Notes on a computed minibinder for a Rufibacter lipoprotein

The target is a lipoprotein from the bacterium Rufibacter, and the sequence shown may be only one domain of it. The binder is a minibinder of 85 residues. Every structure and every outcome below is computed; nothing has been measured at the bench.

Target sequence: MKYLRSLFLLLAPLFLFSCLEEEAPAPENYFITQKDGVKWESEQGASVGLRKGQDSKDADSLFIGGHKVDGWVSMSIGFKGVGTYKLPATGQARYYGLVGGDVVVSSYKLDKDDGNAEIVITEWNPDANVIKGTFRFRARKLTEYSTGSPETVNFTQGEFQGKVNSMP

The site lies mostly on β-strands. It offers aromatic surface (F63, W72, Y96), positive charge (R51, R94), small polar residues (S47, S74, S76) and an acidic residue, D102. Nearby loops add L142, T143 and Y145.

Starting binder sequence: QKRKRISELFQQVKQKFSYVQNKIEANEDMDEDEKKRHEEEAEEILQKFSSAVKKAVKNNENPEIVFEIQIHKLEKKLKKVDKNQ

Modelled complex:
Amino acid sequence: MKYLRSLFLLLAPLFLFSCLEEEAPAPENYFITQKDGVKWESEQGASVGLRKGQDSKDADSLFIGGHKVDGWVSMSIGFKGVGTYKLPATGQARYYGLVGGDVVVSSYKLDKDDGNAEIVITEWNPDANVIKGTFRFRARKLTEYSTGSPETVNFTQGEFQGKVNSMP
Amino acid sequence: QKRKRISELFQQVKQKFSYVQNKIEANEDMDEDEKKRHEEEAEEILQKFSSAVKKAVKNNENPEIVFEIQIHKLEKKLKKVDKNQ
């Protein structure tokens, strides 16, 4: 059993090393996903906003978004901290097809038949005001303002990290 | 500096817009056709806002005034669609 004692002592430094890695310079904000199997990365990272509820009937809302010249992914949850938020029961997910980063040419909302839609908050650091999470969902076209938009869009392997902005 | 401020204003409007869309979807008194109509009306408000901000920047006007007007429009829409009204 000599090796078990030595292995335990070696594991302690690895635990401390993992904590020190968390203190390394934080990466910039990011919002990355696969859109229909193609990497899709927000140009300015994640946009994260927290709207505090006013009373017991008005829950806190967390808004998470990513934006490119060709589209905008918009998600929201009734925020209760770290955890798994199954959609649509605990929030919503939407996609807007864009031209020039601001002209809406199509809109999509969570496909009611997507039984696996979720947003997971994996870290919430209120002192640093930083949130991390993952997501996946399929959205179905609501409206098309120009031709050629697909009927559905599927977001998989979504990952984000961003600083939380207080919203009024 | 001006581009960063404008980006922050757009982010705030987008988040308020998303909140409005959430309240439309949560309104059990609306059928799907009515929800679609309200969602499209809110999208048109957002579309006109983008044009208005670009116009204000081009004319060297204060974009914060355009933001305030847009938030007011979204708040009026929210009162119309929030079933807790």

In the starting model, helix 1 of the binder lies over the aromatic and arginine surface, while helix 2 reaches D102, V104 and the loops. Each variant below is compared with the parent sequence, meaning the best design so far.

The first variant carries one swap in helix 2, K36→W. In it, the binder's predicted hold on the target is far weaker, and the parent stays. K36 packs against the target's L142 in the parent. The variant has no reliable modelled pose, so W36's contacts can't be read. Perhaps the bulky, rigid tryptophan fits poorly where a flexible lysine sat.

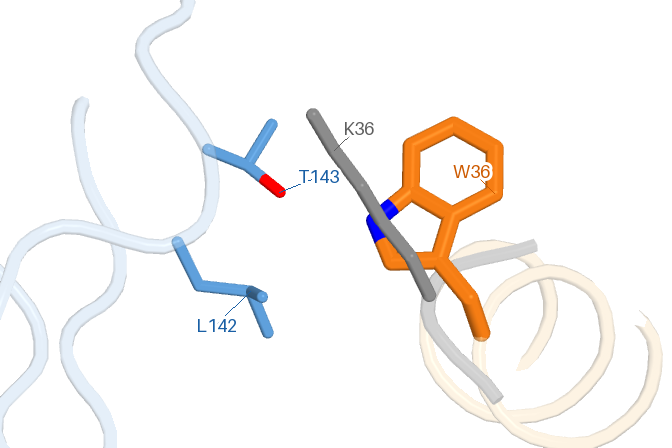
K36→W on the binder, old side chain gray and new one orange, with target residues L142 and T143 in blue. In every panel, a dashed line is a polar contact in that particular model; the text follows the consensus of the predictions, so the two can differ.

Next come three swaps together: Q12→K and E25→T in helix 1, and E43→Q in helix 2. The binder is predicted to fall far short of the parent, which is kept. Q12 has no steady target contact, E25 pairs with K109, and E43 packs on Y96 and hydrogen-bonds to S107 and Y145. No dependable pose emerges, so the loss can't be assigned to any one swap.

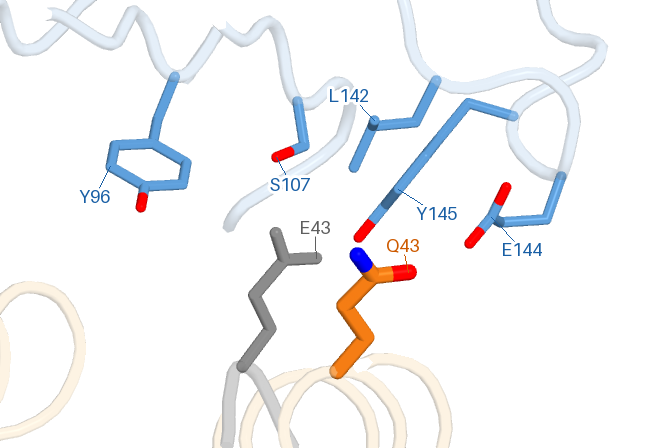
E43→Q on the binder, with target residues Y96, S107, L142, E144 and Y145.

Now a single swap in helix 2, E32→D. With it in place, the target is engaged about as well as by the parent, according to the model; the parent is retained. E32 forms a salt bridge with K109, and the shorter D32 has no steady contact. That salt bridge probably contributes little here.

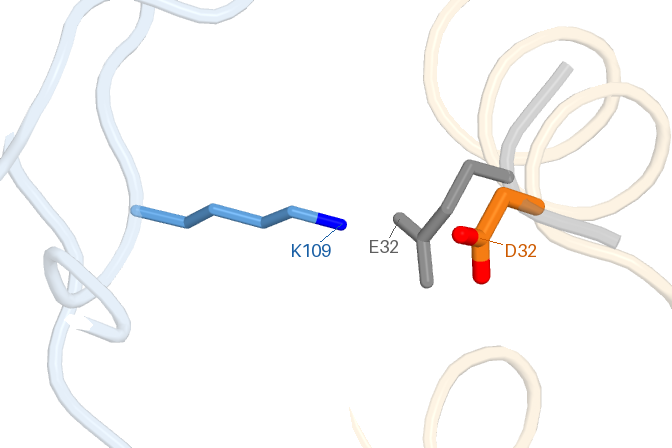
E32→D on the binder, with target residue K109.

In helix 1, consider Y19→D. Predicted affinity moves sharply downward, and the swap is dropped. Y19 packs on R51 and F63 and hydrogen-bonds to R51. Aspartate could attract R51 by charge, but it has no aromatic ring to lay against these residues, which may be the problem. The model gives no trustworthy pose to check this.

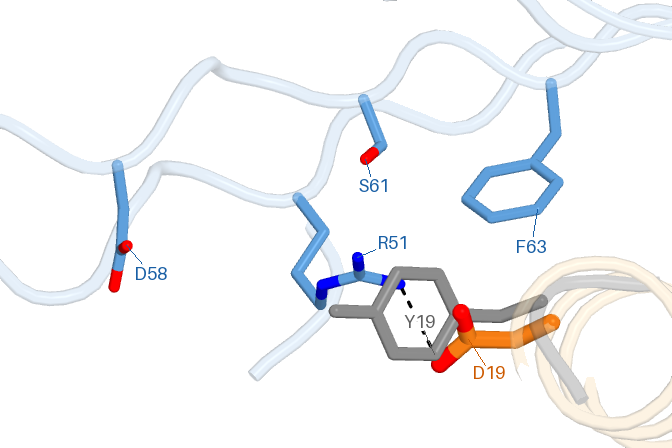
Y19→D on the binder, with target residues R51, D58, S61 and F63.

Also in helix 1 is N22→D. With this swap, the binder may well hold the target far more avidly, so the prediction makes it the new parent. N22 hydrogen-bonds to S76 and R94. D22 keeps the S76 bond, packs on Q92 and forms a salt bridge with R94. The likely gain is a negative charge facing a positive one, at almost no change in size.

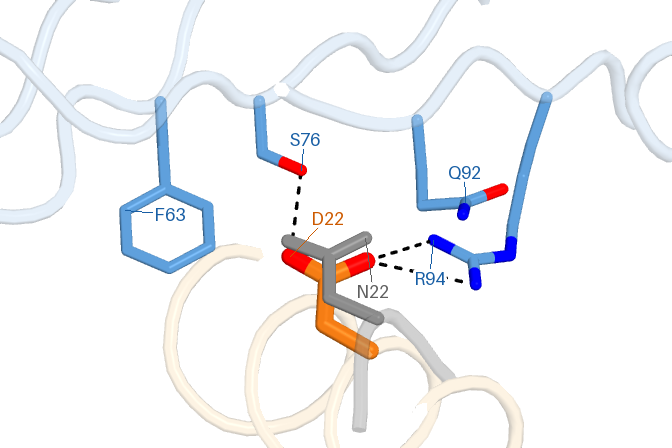
N22→D on the binder, with target residues F63, S76, Q92 and R94.

Three swaps follow: F17→H in helix 1, with E32→M and E40→I in helix 2. This variant plausibly binds worse, by prediction, and the parent stands. F17 packs on W72 and Y96; H17 still packs on W72 and hydrogen-bonds to Y96. M32 loses the K109 salt bridge, and I40 gives up its contacts with T143 for a marginal one with Y145. Contacts from E25, K36 and S50 also disappear. Losing polar partners in helix 2 may matter, but the swaps aren't separated.

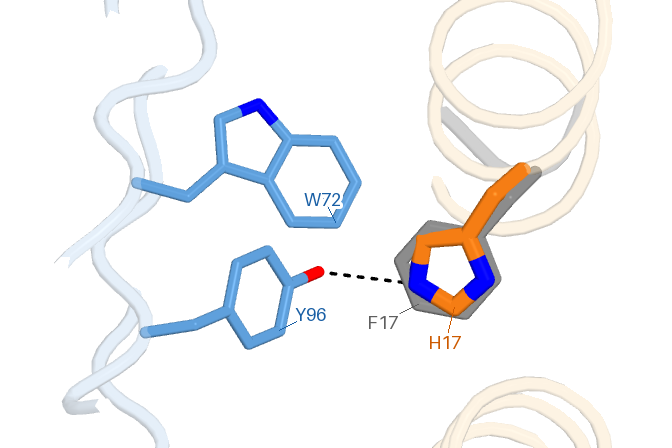
F17→H on the binder, with target residues W72 and Y96.

The next variant combines K14→M in helix 1, V57→R in helix 2 and I71→L in helix 3. Its predicted hold on the target is stronger, and all three swaps carry forward. K14 packs on W72 alone; M14 packs on W72 and Y96. V57 has no steady contact, whereas R57 forms a salt bridge with D102. Position 71 touches nothing steadily before or after. The pose also shifts, bringing S7 and F10 onto H67. Greasy contact at 14 and opposite charges at 57 are both plausible contributors, though neither is isolated.

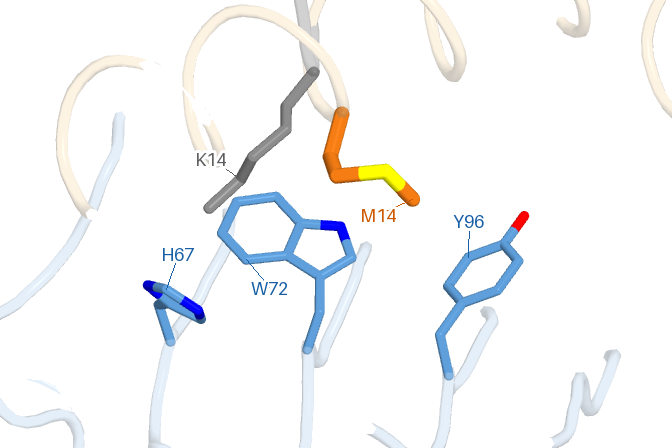
K14→M on the binder, with target residues H67, W72 and Y96.

Three swaps now fall in helix 1: M14→P, S18→P and E25→Y. The binder is expected to do far worse than the parent, which is kept. M14 packs on W72 and Y96, S18 packs on F63 and hydrogen-bonds to S74, and E25 pairs with R94 and K109. No pose can be relied on. Proline tends to break helices, so two of them here are a likely cause, but E25→Y can't be excluded.

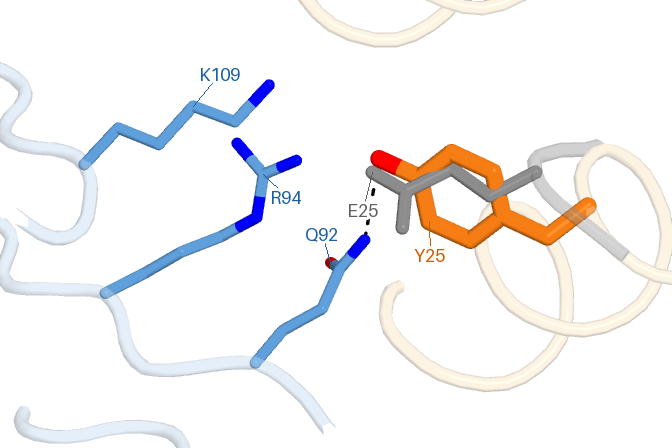
E25→Y on the binder, with target residues Q92, R94 and K109.

Another combination is Y19→H in helix 1, Q47→H in helix 2 and D82→E in a loop. The model has the target engaged about as well as by the parent, and the swaps are not kept. H19 retains packing and a hydrogen bond with R51 but loses F63. H47 still packs on Y145, now with a hydrogen bond from its backbone. Position 82 has no steady contact either way. Histidine, also aromatic, seems a tolerable stand-in for tyrosine at 19.

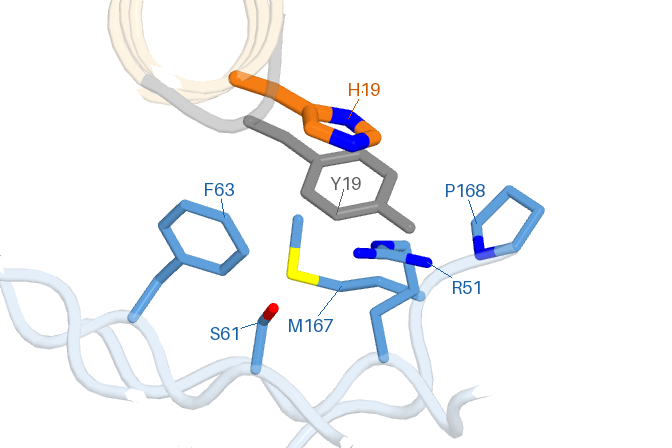
Y19→H on the binder, with target residues R51, S61, F63, M167 and P168.

Take S18→G and D22→G in helix 1 with E43→N in helix 2. Predicted affinity moves downward, and the parent remains. S18 loses its F63 packing and S74 hydrogen bond, leaving G18 only a backbone hydrogen bond to Q92. D22, in the shifted pose, sits only loosely near F63 and S76, and G22 is just as marginal near Q92. N43 trades faint contacts with S107 and Y145 for one with E144. Glycine's missing side chains may explain part of the loss; the share of each swap is unknown.

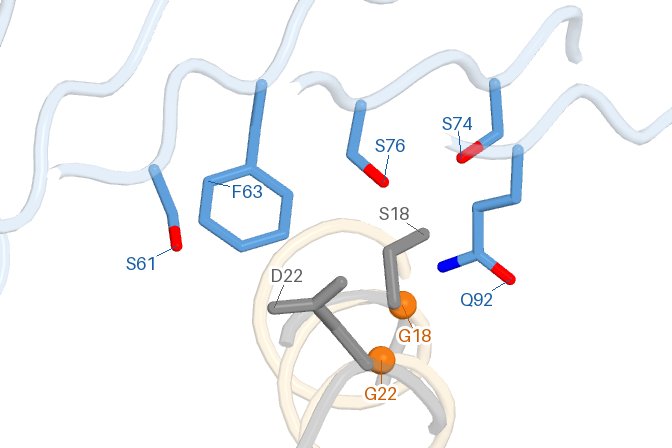
S18→G and D22→G on the binder, with target residues S61, F63, S74, S76 and Q92.

A single swap near the end of the chain, N84→G, sits in a loop. With it, the binder may well hold the target just as before, by prediction, and the parent stays. N84 packs on D58 and G84 has no steady contact, so that contact appears dispensable.

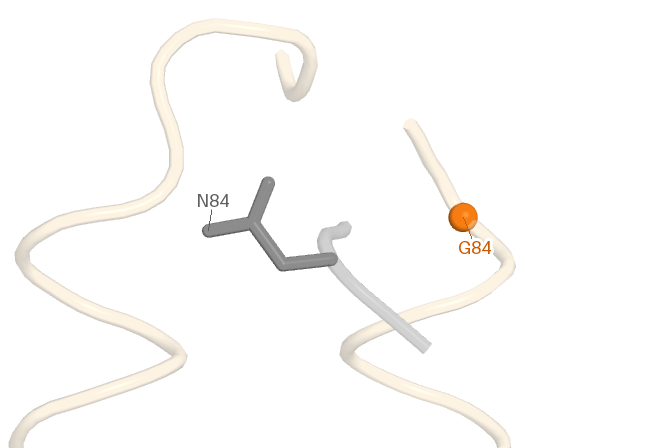
N84→G, with the old binder laid onto the new pose; no target residue is close enough to be drawn.

Two swaps in helix 1 come next, S18→H and E25→I. This variant plausibly binds better, by prediction, and becomes the parent. S18 touches F63 and S74. H18 packs on F63, S74, M75, S76, Q92 and R94, and hydrogen-bonds to both serines. E25 gives up salt bridges with R94 and K109, and I25 packs on Q92 instead. The larger, polar aromatic ring at 18 probably helps, although the two swaps are not tested apart.

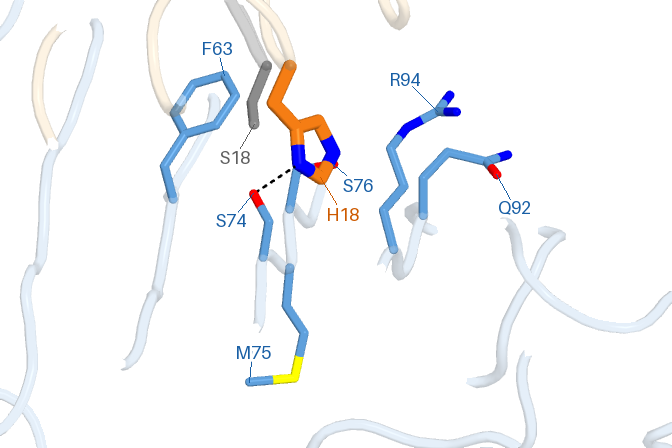
S18→H on the binder, with target residues F63, S74, M75, S76, Q92 and R94.

Now Q47→H in helix 2 is paired with I69→D in helix 3. The predicted hold on the target is essentially unchanged, and the parent is kept. Q47 only grazes E144 and Y145; H47 packs on Y145 and adds a backbone hydrogen bond. Position 69 has no steady contact in either model. The extra contact at 47 brings no visible benefit.

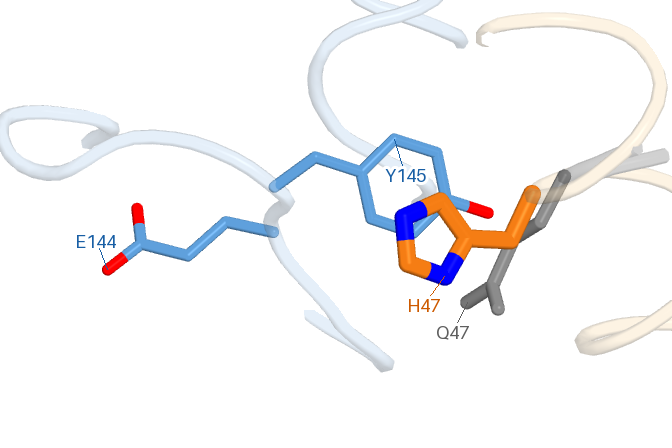
Q47→H on the binder, with target residues E144 and Y145.

Y19→H in helix 1 returns, this time with V53→I in helix 2. The binder is predicted to perform like the parent, which stays. H19 again keeps R51 and loses F63. I53 packs on V103 as well as D102, a small greasy gain. Q15 meanwhile loses its hydrogen bonds to S47, so gains and losses may simply offset.

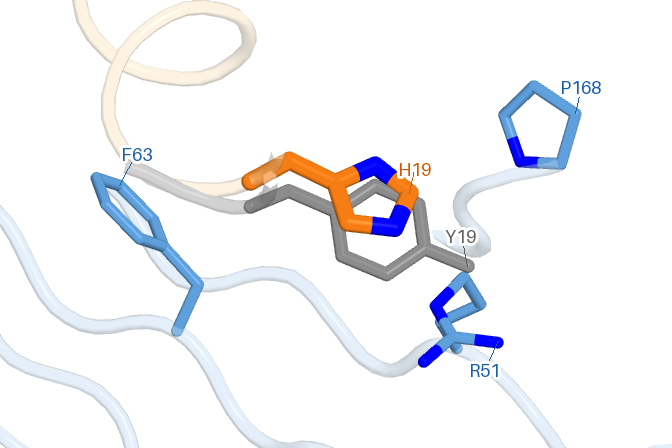
Y19→H on the binder, with target residues R51, F63 and P168.

Last are Q11→K and Q15→F in helix 1 with E43→Q in helix 2. The model has the target engaged about as well as by the parent, so these swaps are not adopted. Q11 hydrogen-bonds to S47 and H67; K11 bonds to Q44 instead and still packs on H67 and W72. F15 gives up hydrogen bonds to S47 for broad packing on S47, F63, I64, G65 and W72. Q43 keeps its hydrogen bond to Y145. More greasy contact apparently only balances the polar contacts lost.

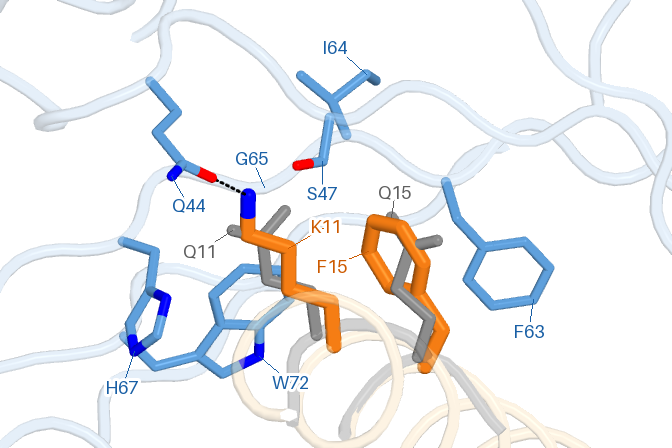
Q15→F and Q11→K on the binder, with target residues Q44, S47, F63, I64, G65, H67 and W72.

The overall best is therefore the variant that brought in S18→H and E25→I, on top of N22→D, K14→M, V57→R and I71→L. It is predicted to bind far better than the starting design, with a confident modelled interface.

Final binder sequence: QKRKRISELFQQVMQKFHYVQDKIIANEDMDEDEKKRHEEEAEEILQKFSSAVKKARKNNENPEIVFEIQLHKLEKKLKKVDKNQ

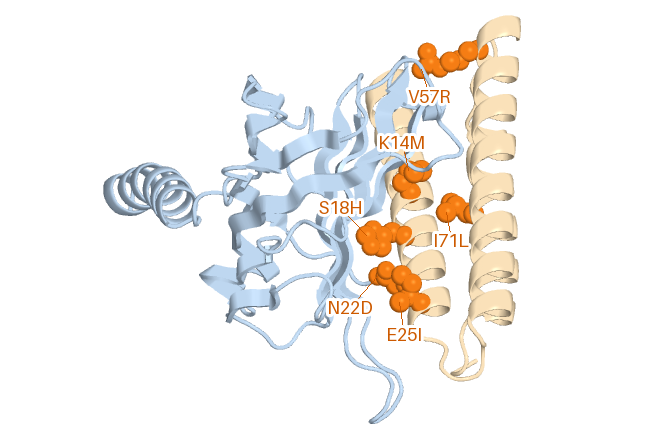
The whole final complex, target pale blue and binder pale orange, with the side chains that differ from the start as orange spheres.

What does this target want from a binder? The predictions favor a helix 1 that carries most of the interface. Position 19 wants an aromatic ring beside R51: tyrosine and histidine score alike, while aspartate fails. Position 22 favors aspartate near S76 and R94, the clearest single lesson, since that swap was tested alone. In the final model D22 keeps only the S76 bond, so the R94 salt bridge may matter less once the pose has shifted. Position 18 seems to suit histidine and position 14 a greasy side chain against W72 and Y96, but both arrived with other swaps.

In helix 2, an arginine at 57 facing D102 looks favorable, with the same doubt. Position 43 appears to accept glutamine in the final background, and position 47 accepts histidine. The predictions advise against tryptophan at 36, and they give good reason to avoid prolines within helix 1 and to be wary of glycine at 18 and 22. Contacts at 32 and 84 look expendable, so effort is better spent on the strands' aromatic, serine and arginine surface.